Client: My target is an HNH endonuclease from Pseudomonadota: MANQITKHRKAAFDRQNGRCCYCGFLMWQDAAEPFAKSHRISVAQARPFQCTAEHLKARQDGGSDGPRNIAAACIRCNRTRHKGKKTPEPMQYQELVQKRLDRGGWVSLPAKTTLKRSNPPDLARLFEL

My starting minibinder is: NVSFESLSEEDKEEIKQFIKDNLKMFKQMLEDYIEIVEEFNGKEDAEENIRDELKELREMIEEFKKEVRKRIKELQ

This is the structural model for those sequences.
């Protein structure tokens, strides 16, 4: 059986113009090194921007692997959202990540980087939340 | 052998800034992780998860050290 989660992640990545559904930064899918070079950051600094399959309703809460439940999120946002026993709702979490970004937190990159945040995808519209 | 010490002052400063920027990122990642987990899961869950996050950061730092050595070699 083909990996349906990977298919849905790639479709979400495309719909989201390659940007994380929470932080709004560009992500890489295959290799950190070209991404790091292209954006003038270290490979270590590129690591958090790996594109991952984000279950909008967490698996522990019965969330499906279907395309309406799989967004594209960077590994940093995905991992942090799902770490504890209670997983925050996607739109609430997006708001918190954006508030941290607005205060100069969440992401720390060198001044010379070309990597810039954009407005995050409209989760309600893209995934009918 | 002190390969870093053989670099020009400009290249030494580039390496120092490279390290500084990456250490700042690691610190920021930990601080944000703790705050978010505390917000949604409470202090007890955050403390339980801190050990796992520190392990991930240590692994990232070890990989970053290799990246620093590679960058120094390339400047020579």
């Amino acid at each position: 059986m083909a990996n349906q989660i990977t298919k849905h992640r790639k479709a979400a990545f495309d719909r989201q113009n390659g940007r994380c559904c929470y932080c709004g930064f560009l992500m890489w899918q295959d290799a950190a090194e070209p991404f790091a070079k292209s954006h003038r950051i270290s490979v270590a600094q590129a690591r958090p921007f790996q594109c991952t399959a984000e279950h909008l309703k967490a698996r522990q809460d019965g969330g499906s692997d279907g395309p309406r439940n799989i967004a594209a999120a960077c590994i940093r946002c995905n991992r942090t959202r799902h770490k504890g026993k209670k997983t925050p709702e996607p739109m609430q979490y997006q708001e918190l990540v954006q508030k941290r970004l607005d205060r100069g937190g969440w992401v720390s990159l060198p001044a010379k980087t070309t990597l810039k945040r954009s407005n995050p995808p409209d989760l309600a519209r893209l995934f009918e939340l | 052998n002190v390969s870093f010490e053989s670099l020009s002052e400009e290249d030494k400063e580039e390496i120092k800034q490279f390290i500084k920027d990456n250490l700042k990122m690691f610190k920021q990642m930990l601080e944000d992780y703790i705050e978010i987990v505390e917000e949604f899961n409470g202090k007890e869950d955050a403390e339980e998860n801190i050990r796992d996050e520190l392990k991930e950061l240590r692994e990232m730092i070890e990989e970053f050290k290799k990246e620093v050595r590679k960058r120094i070699k390339e400047l020579q």

How does it sit?

Consultant: All structures and binding outcomes here are model predictions, not measurements. The binder's second helix runs from the target's Ser42 past Trp106 to Pro88, while its third faces the target's Val43, Arg47 and Arg79.

Client: What does substituting Glu67 to Asp do?

Consultant: It underperforms the start in silico. On the third helix, Glu67 hydrogen-bonds to the backbone of the target's Val43 and Ala44. The shorter Asp pairs with Arg47 instead, apparently a poor trade.

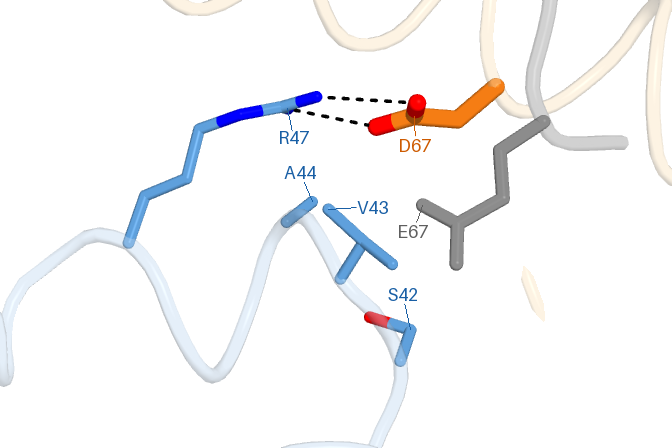
Glu67 to Asp near target Val43, Ala44 and Arg47, with the old side chain gray, the new orange and the target blue. Throughout, dashed lines are the polar contacts of just the one model drawn; the text goes by what most predictions agree on, which may be fewer bonds.

Client: And Met29 to Phe with Asp32 to Tyr, on the second helix?

Consultant: The pair scores far below the parent sequence, our best so far. Met29 rested on the target's Pro48 and Arg76; Asp32 formed salt bridges with Arg76 and Arg100. No reliable binding mode emerges, and either bulky ring could be responsible.

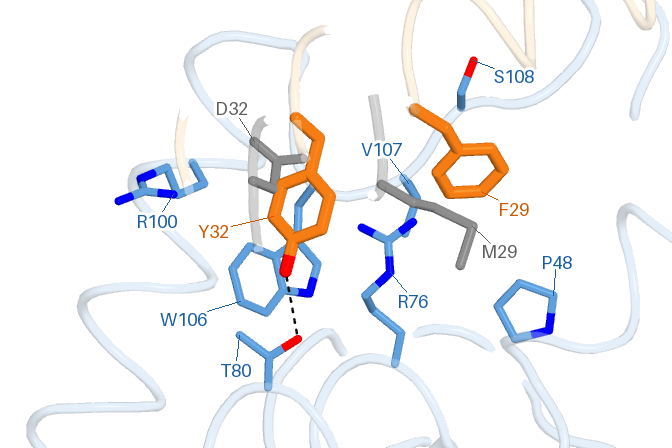
Met29 to Phe and Asp32 to Tyr near target Pro48, Arg76 and Arg100.

Client: Gln28 to Asn, on that helix?

Consultant: It underperforms heavily in silico. Gln lay against the target's Gly105, Trp106 and Ser108. Asn, a carbon shorter, only grazes that loop.

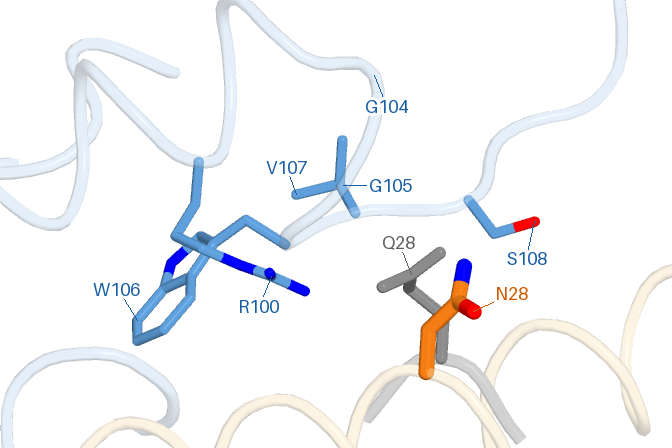
Gln28 to Asn beside target Gly105, Trp106 and Ser108.

Client: Glu67 to Leu?

Consultant: This falls far below the parent sequence, and its placement is uncertain. Leu's side chain cannot hydrogen-bond to the target's Val43 and Ala44 backbone, which may explain it.

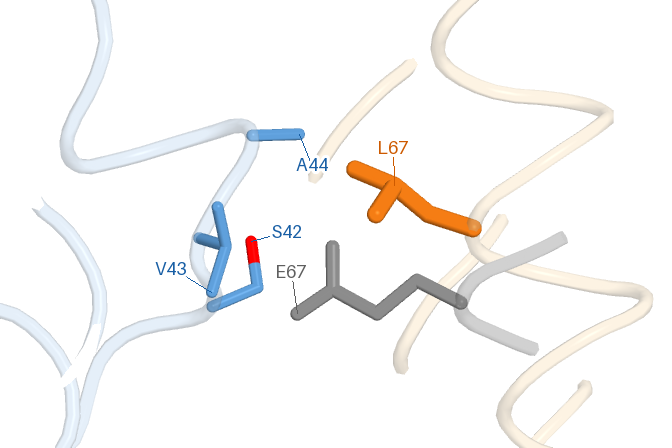
Glu67 to Leu beside target Ser42, Val43 and Ala44.

Client: Met29 to Asp?

Consultant: In silico, it underperforms by a wide margin. Asp gains a salt bridge with the target's Arg76 but leaves Pro48. Met's flexible, nonpolar chain probably matters more than added charge.

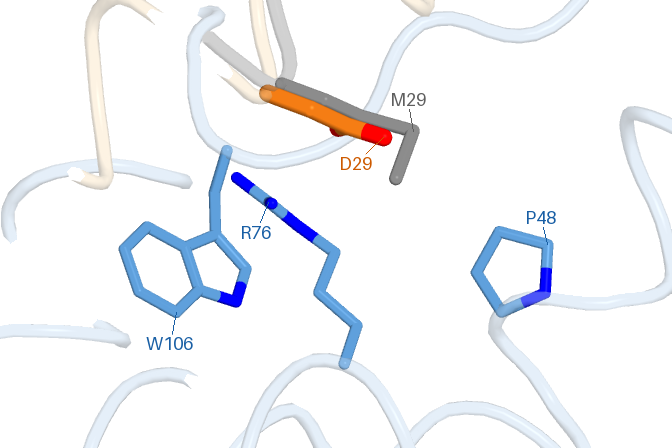
Met29 to Asp near target Pro48 and Arg76.

Client: Met25 to Phe, also on the second helix?

Consultant: It outperforms the start in silico and becomes the parent sequence. Met touched only the target's Gln45. The ring also reaches Pro48 and Leu109, plausibly burying more nonpolar surface.

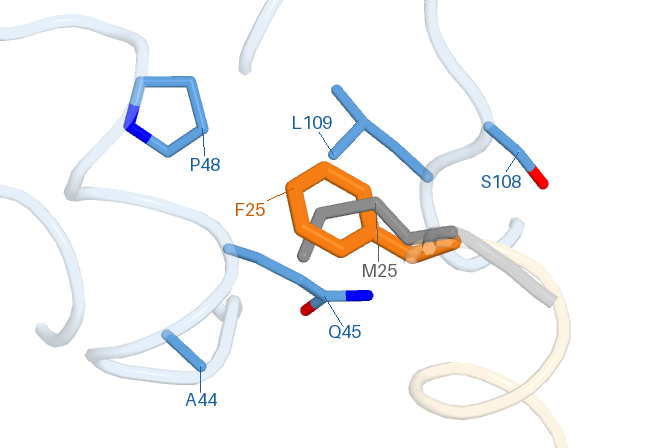
Met25 to Phe among target Gln45, Pro48 and Leu109.

Client: Next, Asn22 to Gln with Glu35 to Trp, along the same helix?

Consultant: Together they score far below the parent sequence. Gln keeps the hydrogen bond to the target's Ser42 but shifts from Gln45 to Ala44. Trp lies on Leu96 and Arg100, giving up Glu's salt bridge to that arginine. Either change could be costly.

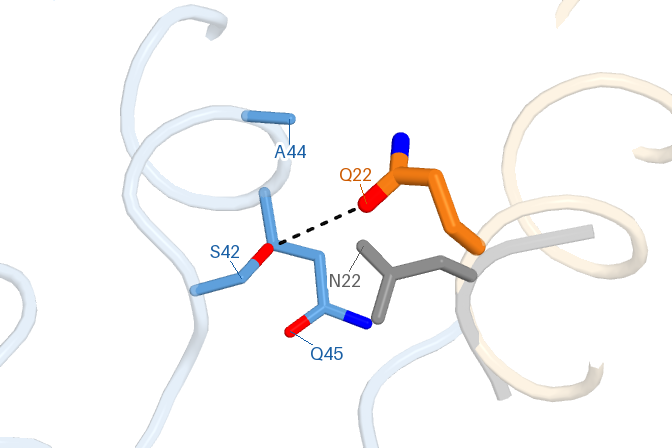
Asn22 to Gln near target Ser42, Ala44 and Gln45.

Client: What about Glu67 to Asp with Phe25 in place?

Consultant: It underperforms in silico. Glu hydrogen-bonded to the target's Val43 backbone, whereas Asp hardly reaches Val43 or Ala44.

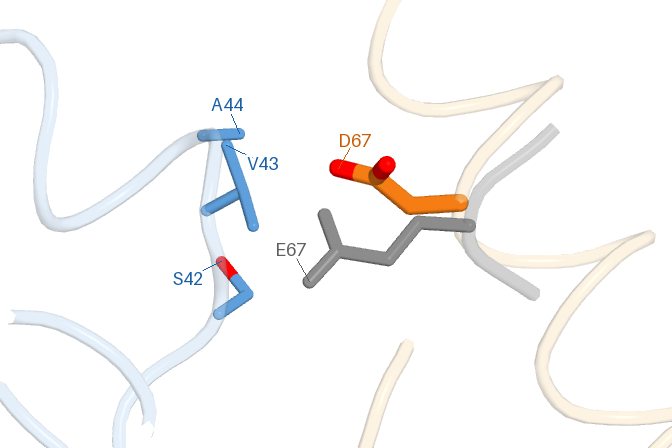
Glu67 to Asp beside target Val43 and Ala44.

Client: Asp52 to Ser, on the third helix?

Consultant: That scores about level, so the parent sequence stays. Asp had no lasting contact. Ser hydrogen-bonds to the target's Lys83, but an exposed bond competing with water may add little.

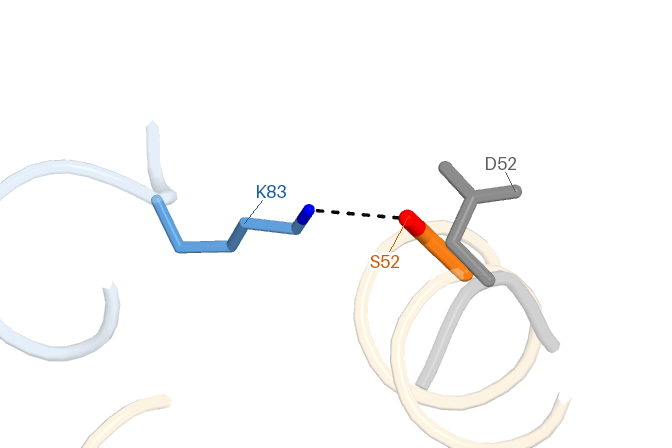
Asp52 to Ser near target Lys83.

Client: Phe40 to Ile together with Glu67 to Asp?

Consultant: This step scores above the parent sequence, and both substitutions carry forward. Late in the second helix, Ile keeps Phe's contacts with the target's Pro88 and Leu96, exchanges Gln92 for Tyr93, and adds a backbone hydrogen bond to Lys86. Asp67 now bonds to the Val43 and Ala44 backbone. Since Asp67 alone underperforms, the compact Ile probably helps, though it is never tried separately.

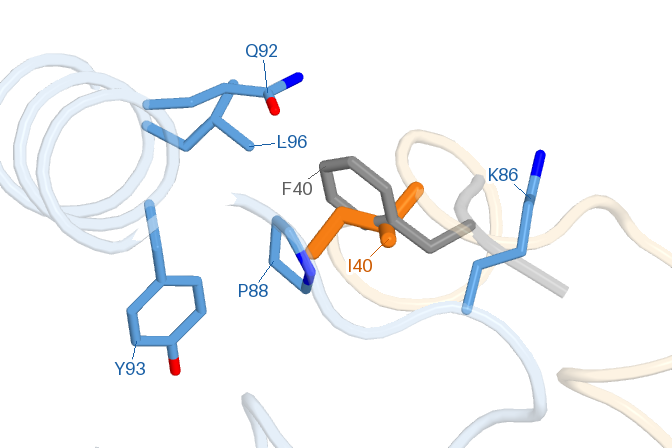
Phe40 to Ile among target Lys86, Pro88, Tyr93 and Leu96.

Client: Lys24 to Phe with Glu53 to Lys?

Consultant: They underperform badly in silico. On the second helix, Phe settles against the target's Ser108, which Lys only brushed. On the third, Lys53 loses Glu's salt bridge to Arg79. Positive charge facing a basic surface is a plausible cause, but the effects are not separated.

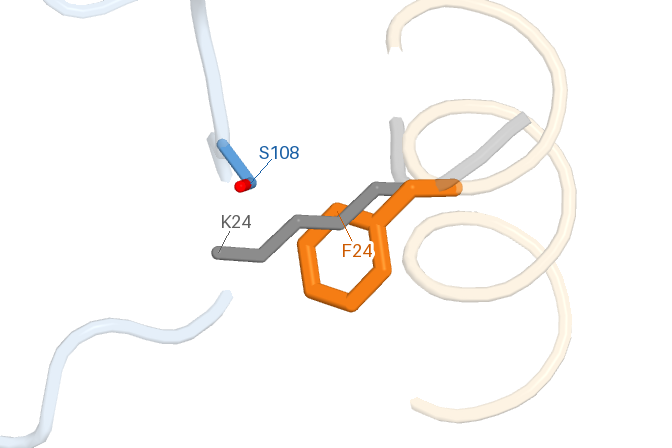
Lys24 to Phe beside target Ser108.

Client: Phe26 to Ile with Asn49 to Asp?

Consultant: The combination scores below the parent sequence. On the second helix, Ile loses Phe's contact with the target's Ala44. On the third, Asp touches Lys83 as Asn did, without forming a salt bridge. Neither can be singled out.

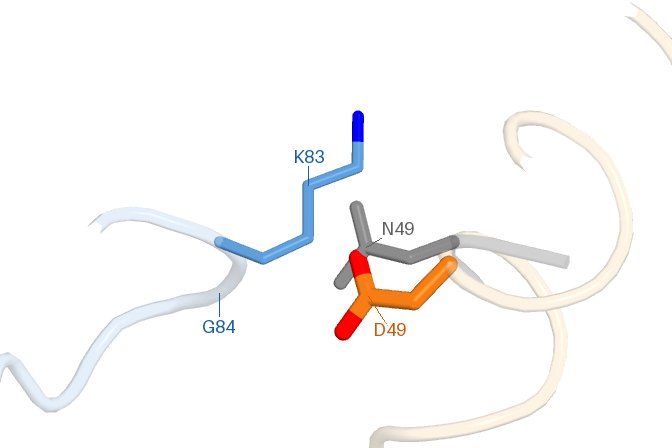
Asn49 to Asp near target Lys83 and Gly84.

Client: Gln28 to Ala?

Consultant: In silico, it underperforms. Gln rested on the target's Ser108, and Ala's methyl group seems too small to maintain that contact.

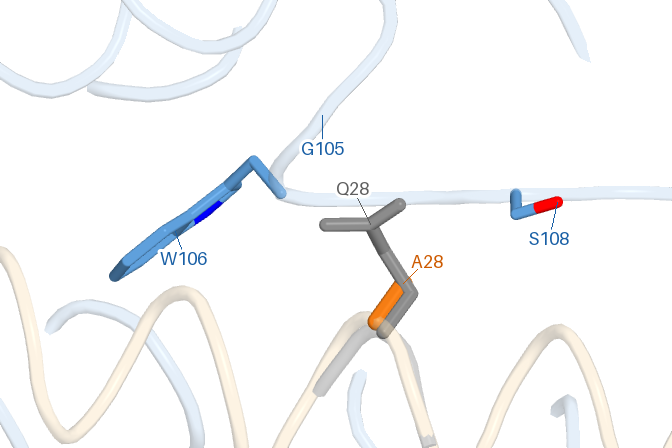
Gln28 to Ala near target Trp106 and Ser108.

Client: Asp21 to Val, on the second helix?

Consultant: Val scores below the parent sequence. Both residues touch the target's Pro110, so local contacts do not explain it. Farther away, the binder's Glu63 and Asp67 lose contact with the target's Ala44 and Ser42, respectively.

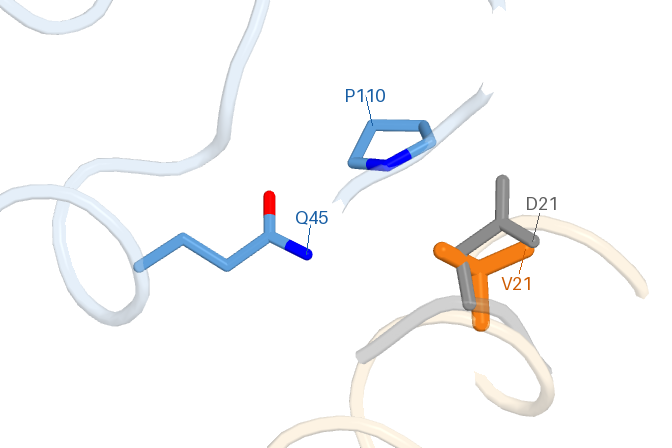
Asp21 to Val near target Gln45 and Pro110.

Client: Tyr33 to Asn, midway along that helix?

Consultant: It outperforms the parent sequence in silico and replaces it. Tyr leaned on the target's Thr80 and Lys83. Asn keeps Thr80 and hydrogen-bonds to Arg76, while the binder's Val37 takes up Lys83. A small amide seems to suit this polar patch, although some backbone hydrogen bonds elsewhere disappear.

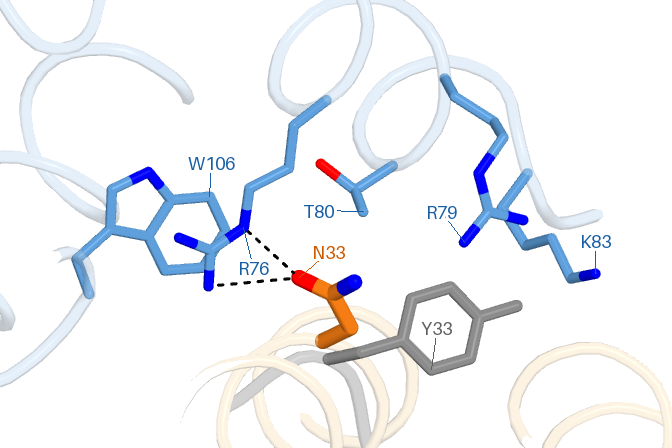
Tyr33 to Asn among target Arg76, Thr80 and Lys83.

Client: Asp11 to Gly with Asp45 to Glu?

Consultant: They score much the same as the parent sequence and are not kept. Position 11, early in the second helix, makes no stable contact either way. In the loop after that helix, Glu45 reaches the target's Gly84 and bonds to the backbone of Lys85, which Asp only skimmed. The binder's Asn41 loses its own bond there, perhaps cancelling any gain.

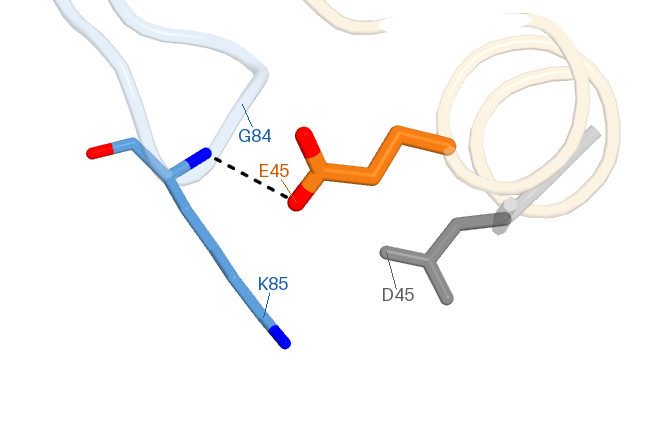
Asp45 to Glu beside target Gly84 and Lys85.

Client: And Gln28 to Asn in this background?

Consultant: It ties in silico, so Gln stays. Asn loses the target's Gly105 but now holds Ser108. That may be why the earlier penalty vanishes: a substitution's effect depends on the surrounding sequence.

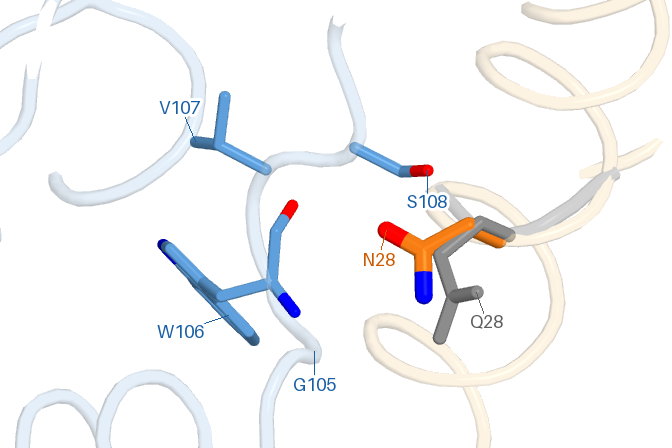
Gln28 to Asn near target Gly105 and Ser108.

Client: Which design is best overall?

Consultant: The one carrying Phe25, Asn33, Ile40 and Asp67: NVSFESLSEEDKEEIKQFIKDNLKFFKQMLEDNIEIVEEINGKEDAEENIRDELKELREMIEEFKKDVRKRIKELQ

It scores far above the start, with a confidently predicted interface.

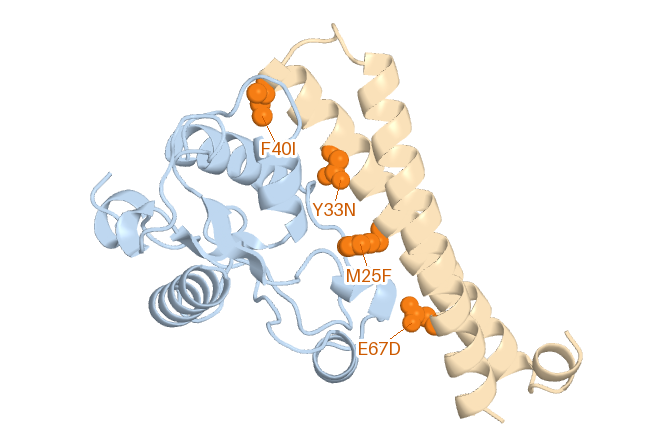
The final complex, with the target pale blue, the binder pale orange and substituted side chains as orange spheres.

Client: So what does this target want from a binder?

Consultant: The predictions favor nonpolar packing along the binder's second helix: Phe25 against the target's Pro48 and Leu109, Met29 against Pro48 and Arg76, and Ile36 and Ile40 against Tyr93 and Leu96. They also favor a small amide at 33 for the target's Arg76, and enough length at 28 to reach Ser108.

Around that core, the best design sets acids against basic residues: binder Glu35 with target Arg100, Glu53 with Arg79, and Glu63 with Arg47. Position 67 appears to need an acid that reaches the target's Val43 and Ala44 backbone, which is Glu, or Asp when Ile40 accompanies it.

The predictions argue against Leu67, Asp29, Ala28 and Val21. Less certainly, because these come in paired substitutions, they discourage rings at 29, 32 and 35, positive charge at 53, and giving up Phe26.